# Mutating a minibinder against a bacterial DUF4326 domain

The surface covered by this 84-residue helical minibinder belongs to a bacterial DUF4326 domain-containing protein and consists mostly of loops, where exposed aromatic rings lie among lysines and arginines. Nothing described here was made or measured, so all structures and effects on binding are predictions.

Target sequence: MIKIIKINKYKRLVNEYYIGRNFGNLEGSVLGNKFKINRDGDRKEVIEKYRKWLWKEVKKKEGKVWNELMMLVKEVKAGKDIYLSCWCKPLECHGDVIKSCIEWLIKEGH

Starting binder: NLAELYESDIYETDRIVREDPDMDADEYEQAISFLEYIISELENNEEAVASLTEAERRERIRISKRFLRRARRAYRRWLRRMNQ

The two are predicted to dock like this:
Amino acid sequence: MIKIIKINKYKRLVNEYYIGRNFGNLEGSVLGNKFKINRDGDRKEVIEKYRKWLWKEVKKKEGKVWNELMMLVKEVKAGKDIYLSCWCKPLECHGDVIKSCIEWLIKEGH
Amino acid sequence: NLAELYESDIYETDRIVREDPDMDADEYEQAISFLEYIISELENNEEAVASLTEAERRERIRISKRFLRRARRAYRRWLRRMNQ
Repeated sequence: MIKIIKINKYKRLVNEYYIGRNFGNLEGSVLGNKFKINRDGDRKEVIEKYRKWLWKEVKKKEGKVWNELMMLVKEVKAGKDIYLSCWCKPLECHGDVIKSCIEWLIKEGH
Repeated sequence: NLAELYESDIYETDRIVREDPDMDADEYEQAISFLEYIISELENNEEAVASLTEAERRERIRISKRFLRRARRAYRRWLRRMNQ
């Protein structure tokens, strides 16, 4: 099971994986959203750009993004509940794209 | 200790709000969330303030609230720019 939650960096959960960008001493994820609201469009446009970017990375089947996704796939296939944490909840965000991507990868036999 | 971590975090957060030219909504909300959490901890968690005198505790709350107001103002200005 994959849940998307708002991060509390002072009270991290077991099996929590931060998927946001660098902020101060909080180290960003390779899955962090490279697209920013305003600069790259509104929230919906930014999420769509992220989706297209992520699918291009997935098609490579190699590299840091692929390796991170495969680690998450392995955790879910092992029956673990995982928490993807970011700052955007309750709003729609790139975490929803990542969740869908992991679910699709599992369905396709990865 | 926890008080030192929170102090470091409020100053780092305020610096980012003041100096980062490439903030977006998520980063402003992140800064605001950090400051709100720390203020609540300084007000309500005796372990967070165990190493502080009462005067030091009050001063850190005052500073943290000042930084929070600054972050909120910066976010409002950013939102207005988005609507232009």

In the starting model, the binder's first helix lay along target Tyr10 and Phe23, its second crossed Phe23 and Trp87, and the acidic stretch joining them faced target Arg21, Lys36 and Arg39. Every mutation below was in the binder, and each variant was compared with the parent sequence, meaning the best design up to that point.

## Leu5Asp

Leu5Asp was predicted to be harmless, and the parent sequence stayed. Leucine had rested against target Tyr10, whereas aspartate found no lasting partner, suggesting that this contact contributed little.

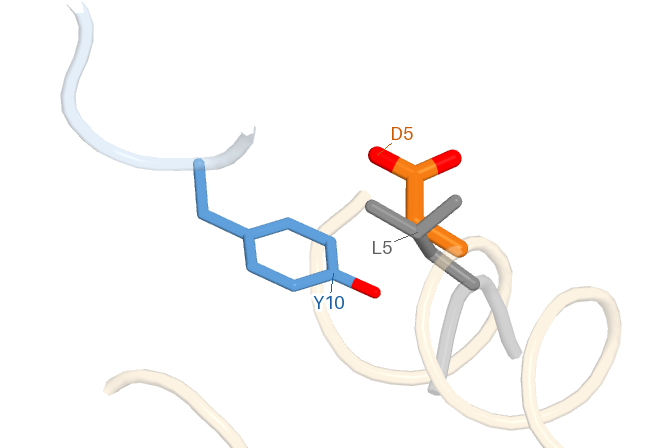
Leu5Asp near target Tyr10, with the old side chain gray, the new one orange and target residues blue. The close-ups each come from a single predicted structure, whose polar contacts are dashed; the discussion ignores those that don't recur across predictions.

## Glu12Asp and Gln30Arg

The variant with Glu12Asp and Gln30Arg ranked lower and was dropped. The shorter Asp12 no longer reached target Gly24. Arg30 still lay against target Phe23 and Trp87, but lost glutamine's hydrogen bond to Trp87 and brought positive charge close to target Arg21. Either mutation could have been responsible.

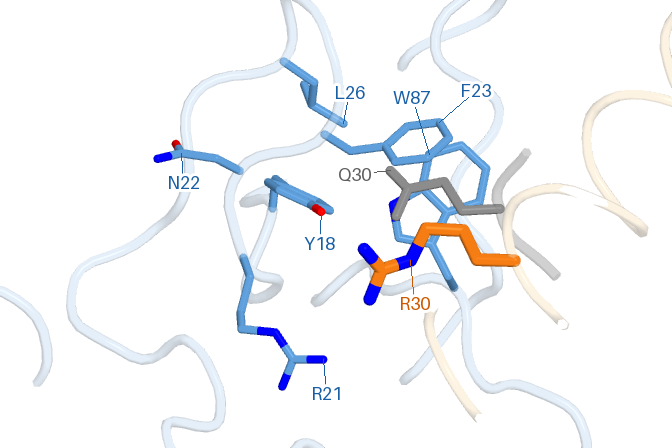
Gln30Arg with target Arg21, Phe23 and Trp87.

## Asp9Arg, Asp26Glu and Glu29Asp

Together, Asp9Arg, Asp26Glu and Glu29Asp ranked far lower, and the binder could not be placed reliably. Asp9 had formed a salt bridge with target Lys9 and a hydrogen bond to target Tyr10. Reversing its charge seems a likelier cause than the two conservative swaps, though it was not tested alone.

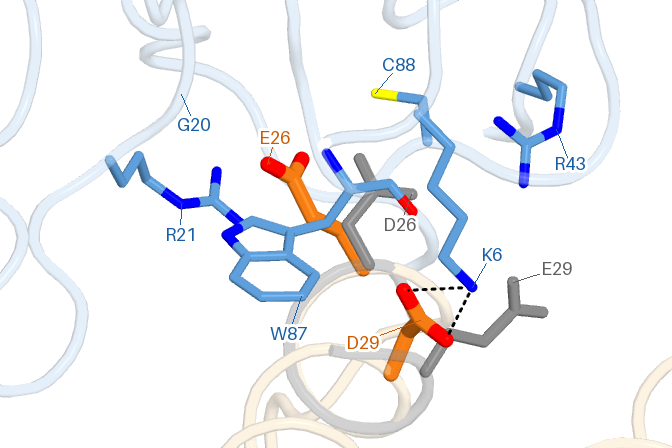
Asp26Glu and Glu29Asp with target Lys6, Arg21 and Arg43.

## Asp9Glu, Asp26Tyr and Glu27Asp

Combining Asp9Glu, Asp26Tyr and Glu27Asp was predicted to be harmful. Glu9 kept its links to target Lys9 and Tyr10. Tyr26 traded a salt bridge with target Arg43 for contact with Arg21, Ile37 and Cys88, while Asp27 held target Arg21 and Lys36 but left Phe23. These mixed changes pointed to no single cause.

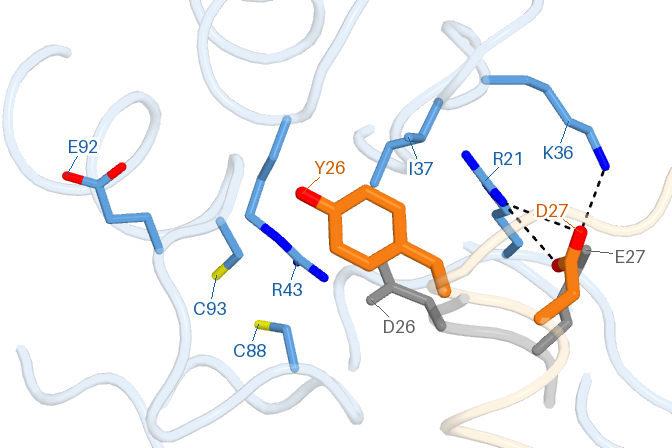
Asp26Tyr and Glu27Asp with target Arg21, Lys36, Ile37, Arg43 and Cys88.

## Asp24Tyr and Gln30Arg

Asp24Tyr with Gln30Arg ranked level with the parent sequence and was not adopted. Tyr24 leaned on target Lys36 and Arg39, giving up the salt bridge to Arg21, which binder Asp26 took over. Arg30 again sat near target Arg21, so that closeness of like charges was tolerable here.

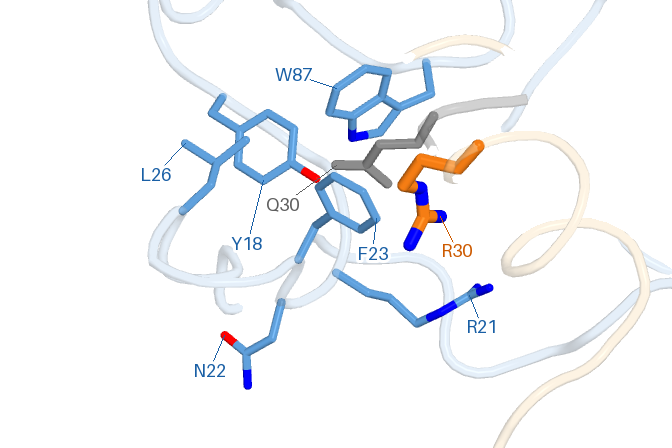
Gln30Arg beside target Arg21, Phe23 and Trp87.

## Asp24Tyr and Phe34Leu

With Asp24Tyr and Phe34Leu, the design ranked higher and became the parent sequence. Tyr24 behaved as before. Phe34 had touched target Lys9, Phe23 and Trp87; the smaller leucine settled against Lys9 and Tyr10, and binder Tyr37 gained a hydrogen bond to target Asn8. Leucine may fit more easily among the target's rings, but neither mutation was isolated.

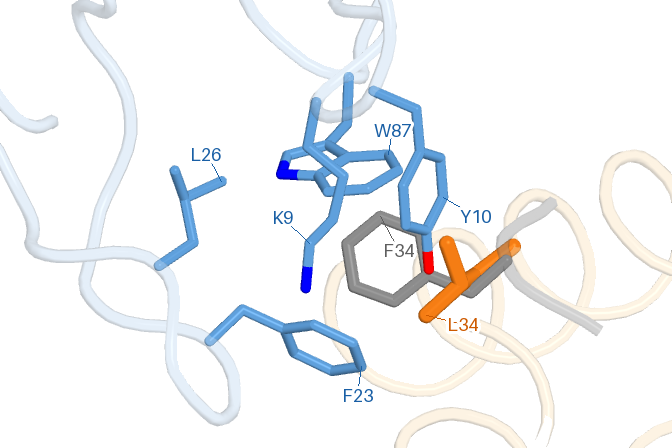
Phe34Leu among target Lys9, Tyr10, Phe23 and Trp87.

## Tyr6Ala and Asp9Phe

Tyr6Ala plus Asp9Phe was predicted to be very harmful, leaving no dependable model of the complex. Both original residues had touched target Tyr10. Alanine offers little surface to that ring, and phenylalanine cannot reproduce aspartate's polar bonds to target Lys9, Tyr10 and Asn25.

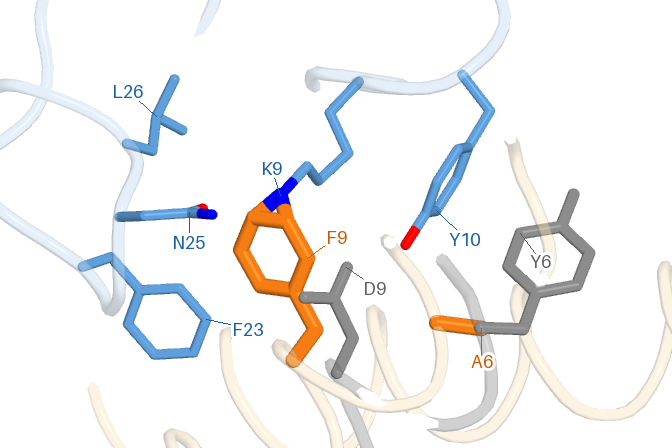
Tyr6Ala and Asp9Phe with target Lys9, Tyr10 and Asn25.

## Gln30Asp

On its own, Gln30Asp ranked far lower. Like glutamine, aspartate lay against target Phe23 and Trp87, but a carboxylate is probably costly to strip of water beside those rings. Binder Leu34 and Ile38 also lost their respective contacts with target Lys9 and Tyr10.

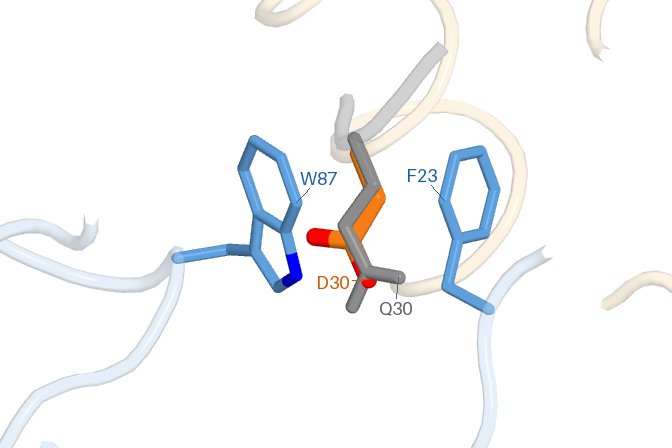
Gln30Asp next to target Phe23 and Trp87.

## Gln30Ala

Gln30Ala was predicted to be helpful and was carried forward. Alanine still touched target Phe23 and Trp87, and binder Thr13, Ile16 and Glu27 regained contact with Phe23. A small nonpolar side chain may let the helices close around that ring, apparently outweighing the lost bonds from binder Glu27 to target Lys36 and binder Tyr37 to target Asn8.

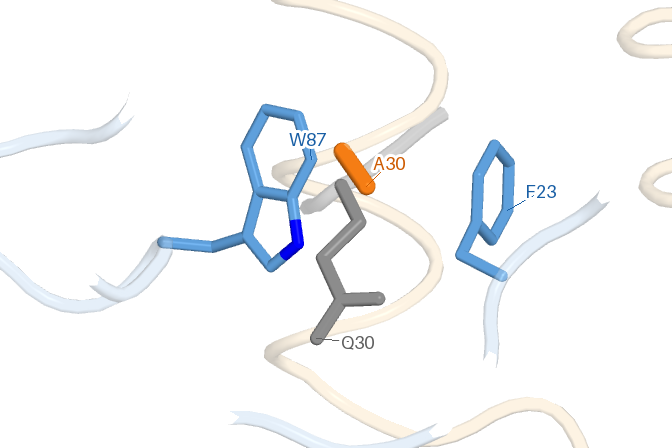
Gln30Ala next to target Phe23 and Trp87.

## Asp9Pro and Ala31Ser

Asp9Pro and Ala31Ser together ranked far lower. Proline, which also tends to disrupt helices, lost the salt bridge to target Lys9 and only grazed Tyr10. Ser31 scarcely met target Phe23, where alanine had made steady contact, and binder Thr13 and Glu27 slipped off that ring too.

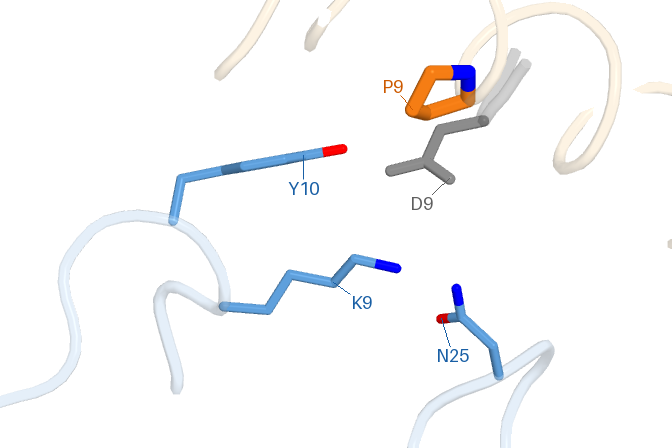
Asp9Pro with target Lys9, Tyr10 and Asn25.

## Asp9Ile, Ala25Ser and Glu29Phe

The combination of Asp9Ile, Ala25Ser and Glu29Phe was predicted to be strongly harmful, with no trustworthy binding arrangement. Ala25 had lacked a regular partner, and Glu29 had only brushed target Lys6 and Trp87. That makes the loss of Asp9's bonds to target Lys9 and Tyr10 the main suspect.

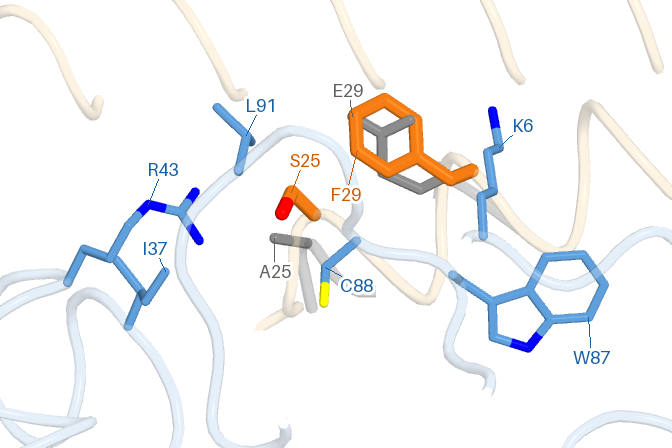
Ala25Ser and Glu29Phe with target Lys6, Ile37 and Trp87.

## Ile16Tyr, Tyr24Leu and Ala31Lys

Ile16Tyr, Tyr24Leu and Ala31Lys gave a variant that ranked far lower and whose position on the target was uncertain. Ile16 and Ala31 had both touched target Phe23, so larger replacements may have crowded it. The mutations also removed the tyrosine that had lain against target Lys36 and Arg39.

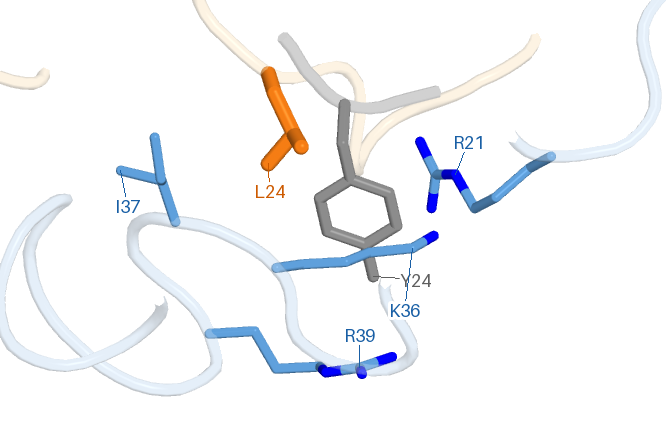
Tyr24Leu with target Arg21, Lys36, Ile37 and Arg39.

## Leu5Glu, Tyr24Asp and Glu27Asp

Carrying Leu5Glu, Tyr24Asp and Glu27Asp, this variant ranked higher and took over as the parent sequence. Glu5 maintained contact with target Tyr10. The restored Asp24 paired with target Arg21 and hydrogen-bonded to the backbone of target Ile37, while Asp27 left Phe23 but bridged both Arg21 and Lys36.

Short acidic side chains plausibly suit this basic patch. Still, the credit cannot be divided, and Asp27 had already appeared in a lower-ranked combination.

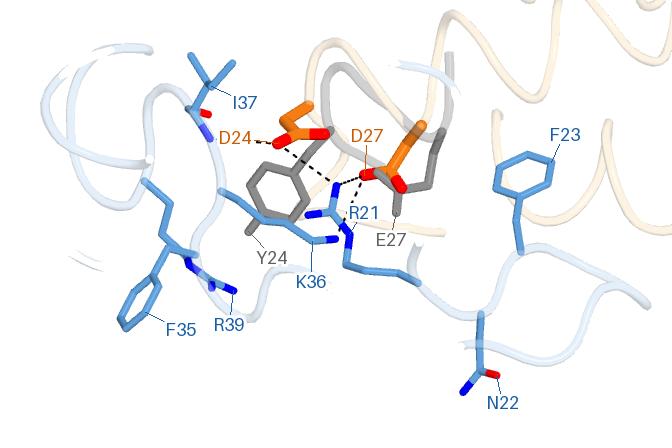
Tyr24Asp and Glu27Asp with target Arg21, Phe23, Lys36 and Ile37.

## Glu7Leu, Ala30Gln and Leu34Met

The set Glu7Leu, Ala30Gln and Leu34Met ranked far below the parent sequence. Position 7 made no lasting target contact either way. Gln30 hydrogen-bonded to target Trp87, but reversed an earlier helpful mutation. Met34 reached only target Phe23 and Trp87, whereas leucine had by now spanned Lys9 and Tyr10 as well.

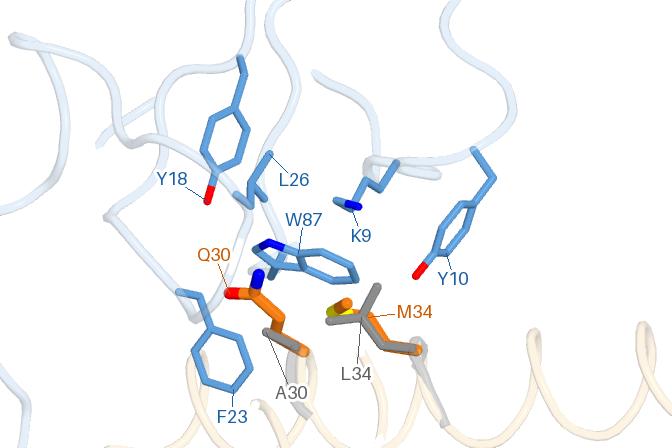
Ala30Gln and Leu34Met with target Lys9, Tyr10, Phe23 and Trp87.

## Asp22Pro and Ala30Ile

Pairing Asp22Pro with Ala30Ile was predicted to do considerable harm. Pro22 lost both the backbone hydrogen bond to target Lys36 and the salt bridge to target Arg39. Ile30 touched the same rings as alanine, though its branched bulk may have shifted the helix, since binder Glu29 no longer paired with target Lys6.

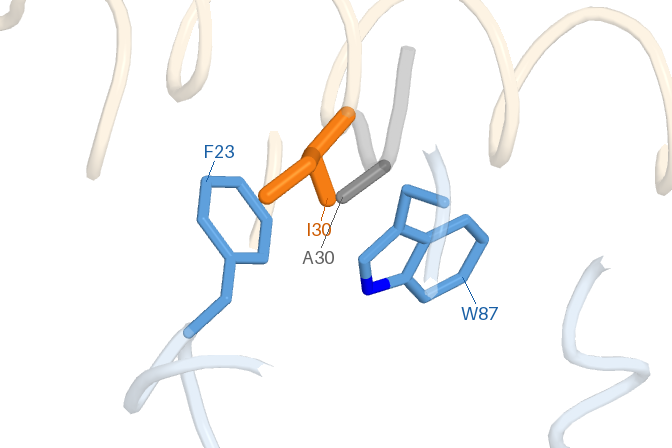
Ala30Ile against target Phe23 and Trp87.

## Tyr6Phe, Glu12Asp and Ala30Leu

With Tyr6Phe, Glu12Asp and Ala30Leu, the design ranked much lower. Phe6 stayed on target Tyr10, while Asp12 again fell short of target Gly24. Leu30 remained against target Phe23 and Trp87, and binder Glu29 lost target Lys6, as it had with isoleucine. Crowding at position 30 is one possible explanation.

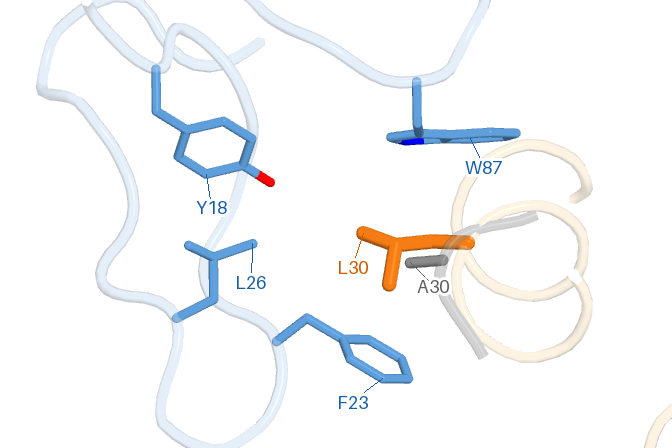
Ala30Leu with target Tyr18, Phe23, Leu26 and Trp87.

## Ala30Glu, Leu34Met and Ile61Val

Ala30Glu, Leu34Met and Ile61Val were jointly predicted to be very harmful. Glu30 gained a hydrogen bond to target Trp87 but put a carboxylate against the rings, as Asp30 had. Met34 once more missed target Lys9 and Tyr10, and neither residue at position 61 engaged the target.

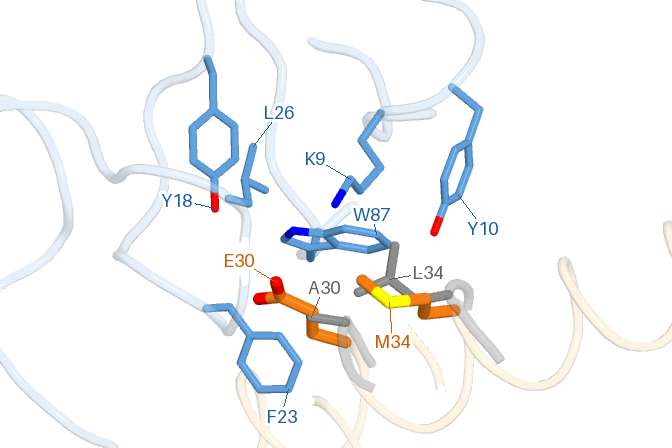
Ala30Glu and Leu34Met with target Lys9, Tyr10, Phe23 and Trp87.

## Ala55Glu

Ala55Glu left the ranking essentially unchanged and was not kept. At this position in the third helix, neither alanine nor glutamate made steady contact with the target.

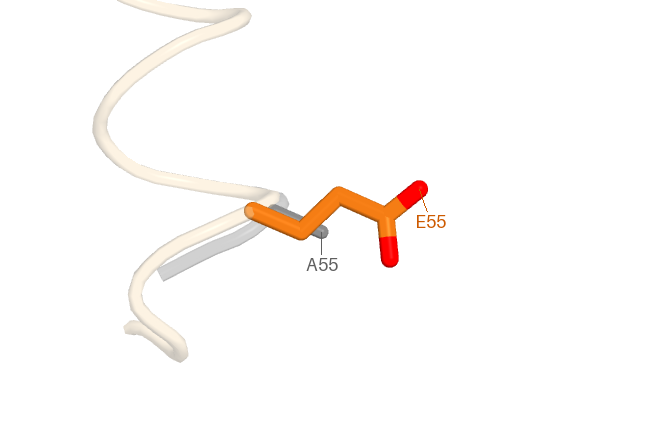
Ala55Glu, with no target residue near enough to be drawn.

## Ser64Ala

Ser64Ala was predicted to be harmless, and the parent sequence was retained. This third-helix site also lay away from the interface, so removing its hydroxyl cost no target contact.

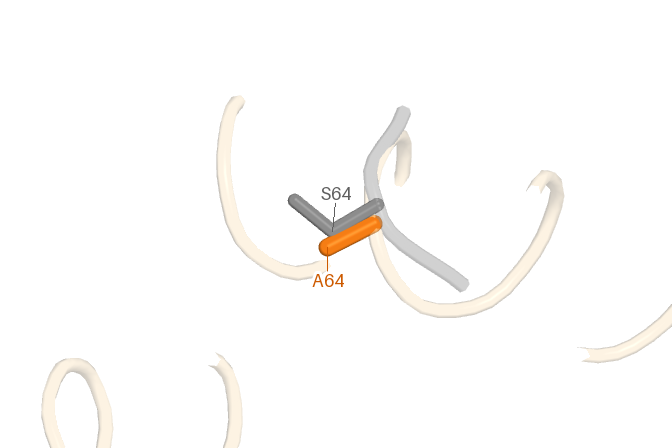
Ser64Ala, with no target residue close enough to show.

## The resulting design

The best design was the variant made with Leu5Glu, Tyr24Asp and Glu27Asp. It ranked far higher than the start, and its interface was predicted with confidence. Because position 24 had returned to aspartate, the net mutations were Leu5Glu, Glu27Asp, Gln30Ala and Phe34Leu.

Final binder: NLAEEYESDIYETDRIVREDPDMDADDYEAAISLLEYIISELENNEEAVASLTEAERRERIRISKRFLRRARRAYRRWLRRMNQ

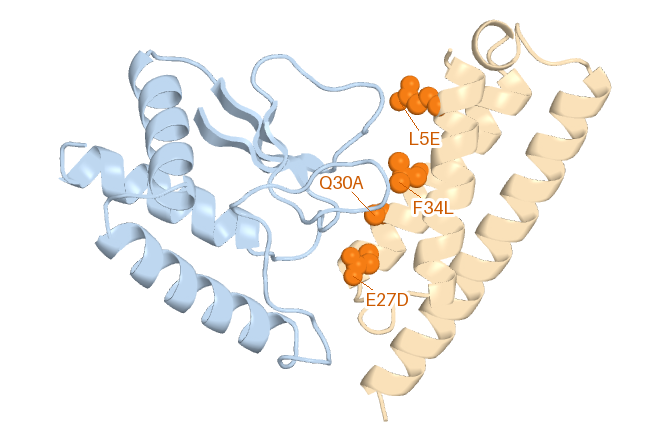
The final complex, with the target pale blue, the binder pale orange and side chains that differ from the start as orange spheres.

## What this target wants from a binder

The predictions favor compact nonpolar side chains against the target's aromatic rings. The clearest case was binder position 30, against target Phe23 and Trp87, where alanine alone helped and aspartate alone did great harm. Leucine at 34 connected those rings with target Lys9 and Tyr10. Binder Thr13, Ile16 and Ala31 surrounded Phe23, while Tyr6, Tyr37 and Ile38 covered Tyr10.

Around this core, the predictions favor acidic residues facing the target's basic ones. Binder Asp9 paired with target Lys9, and every variant replacing it ranked lower, although each carried other mutations. Binder Asp22, Asp24 and Asp27 engaged target Arg21, Lys36 and Arg39, and Glu29 met target Lys6. Binder positions 5, 55 and 64 tolerated the substitutions tried.

The predictions argue against an acid at 30 and, less directly, against added bulk at 30 or 31, methionine at 34, shortening Glu12, and proline or loss of negative charge at 9 or 22. A hydrogen bond from position 30 to target Trp87 did not rescue the variants that gained it.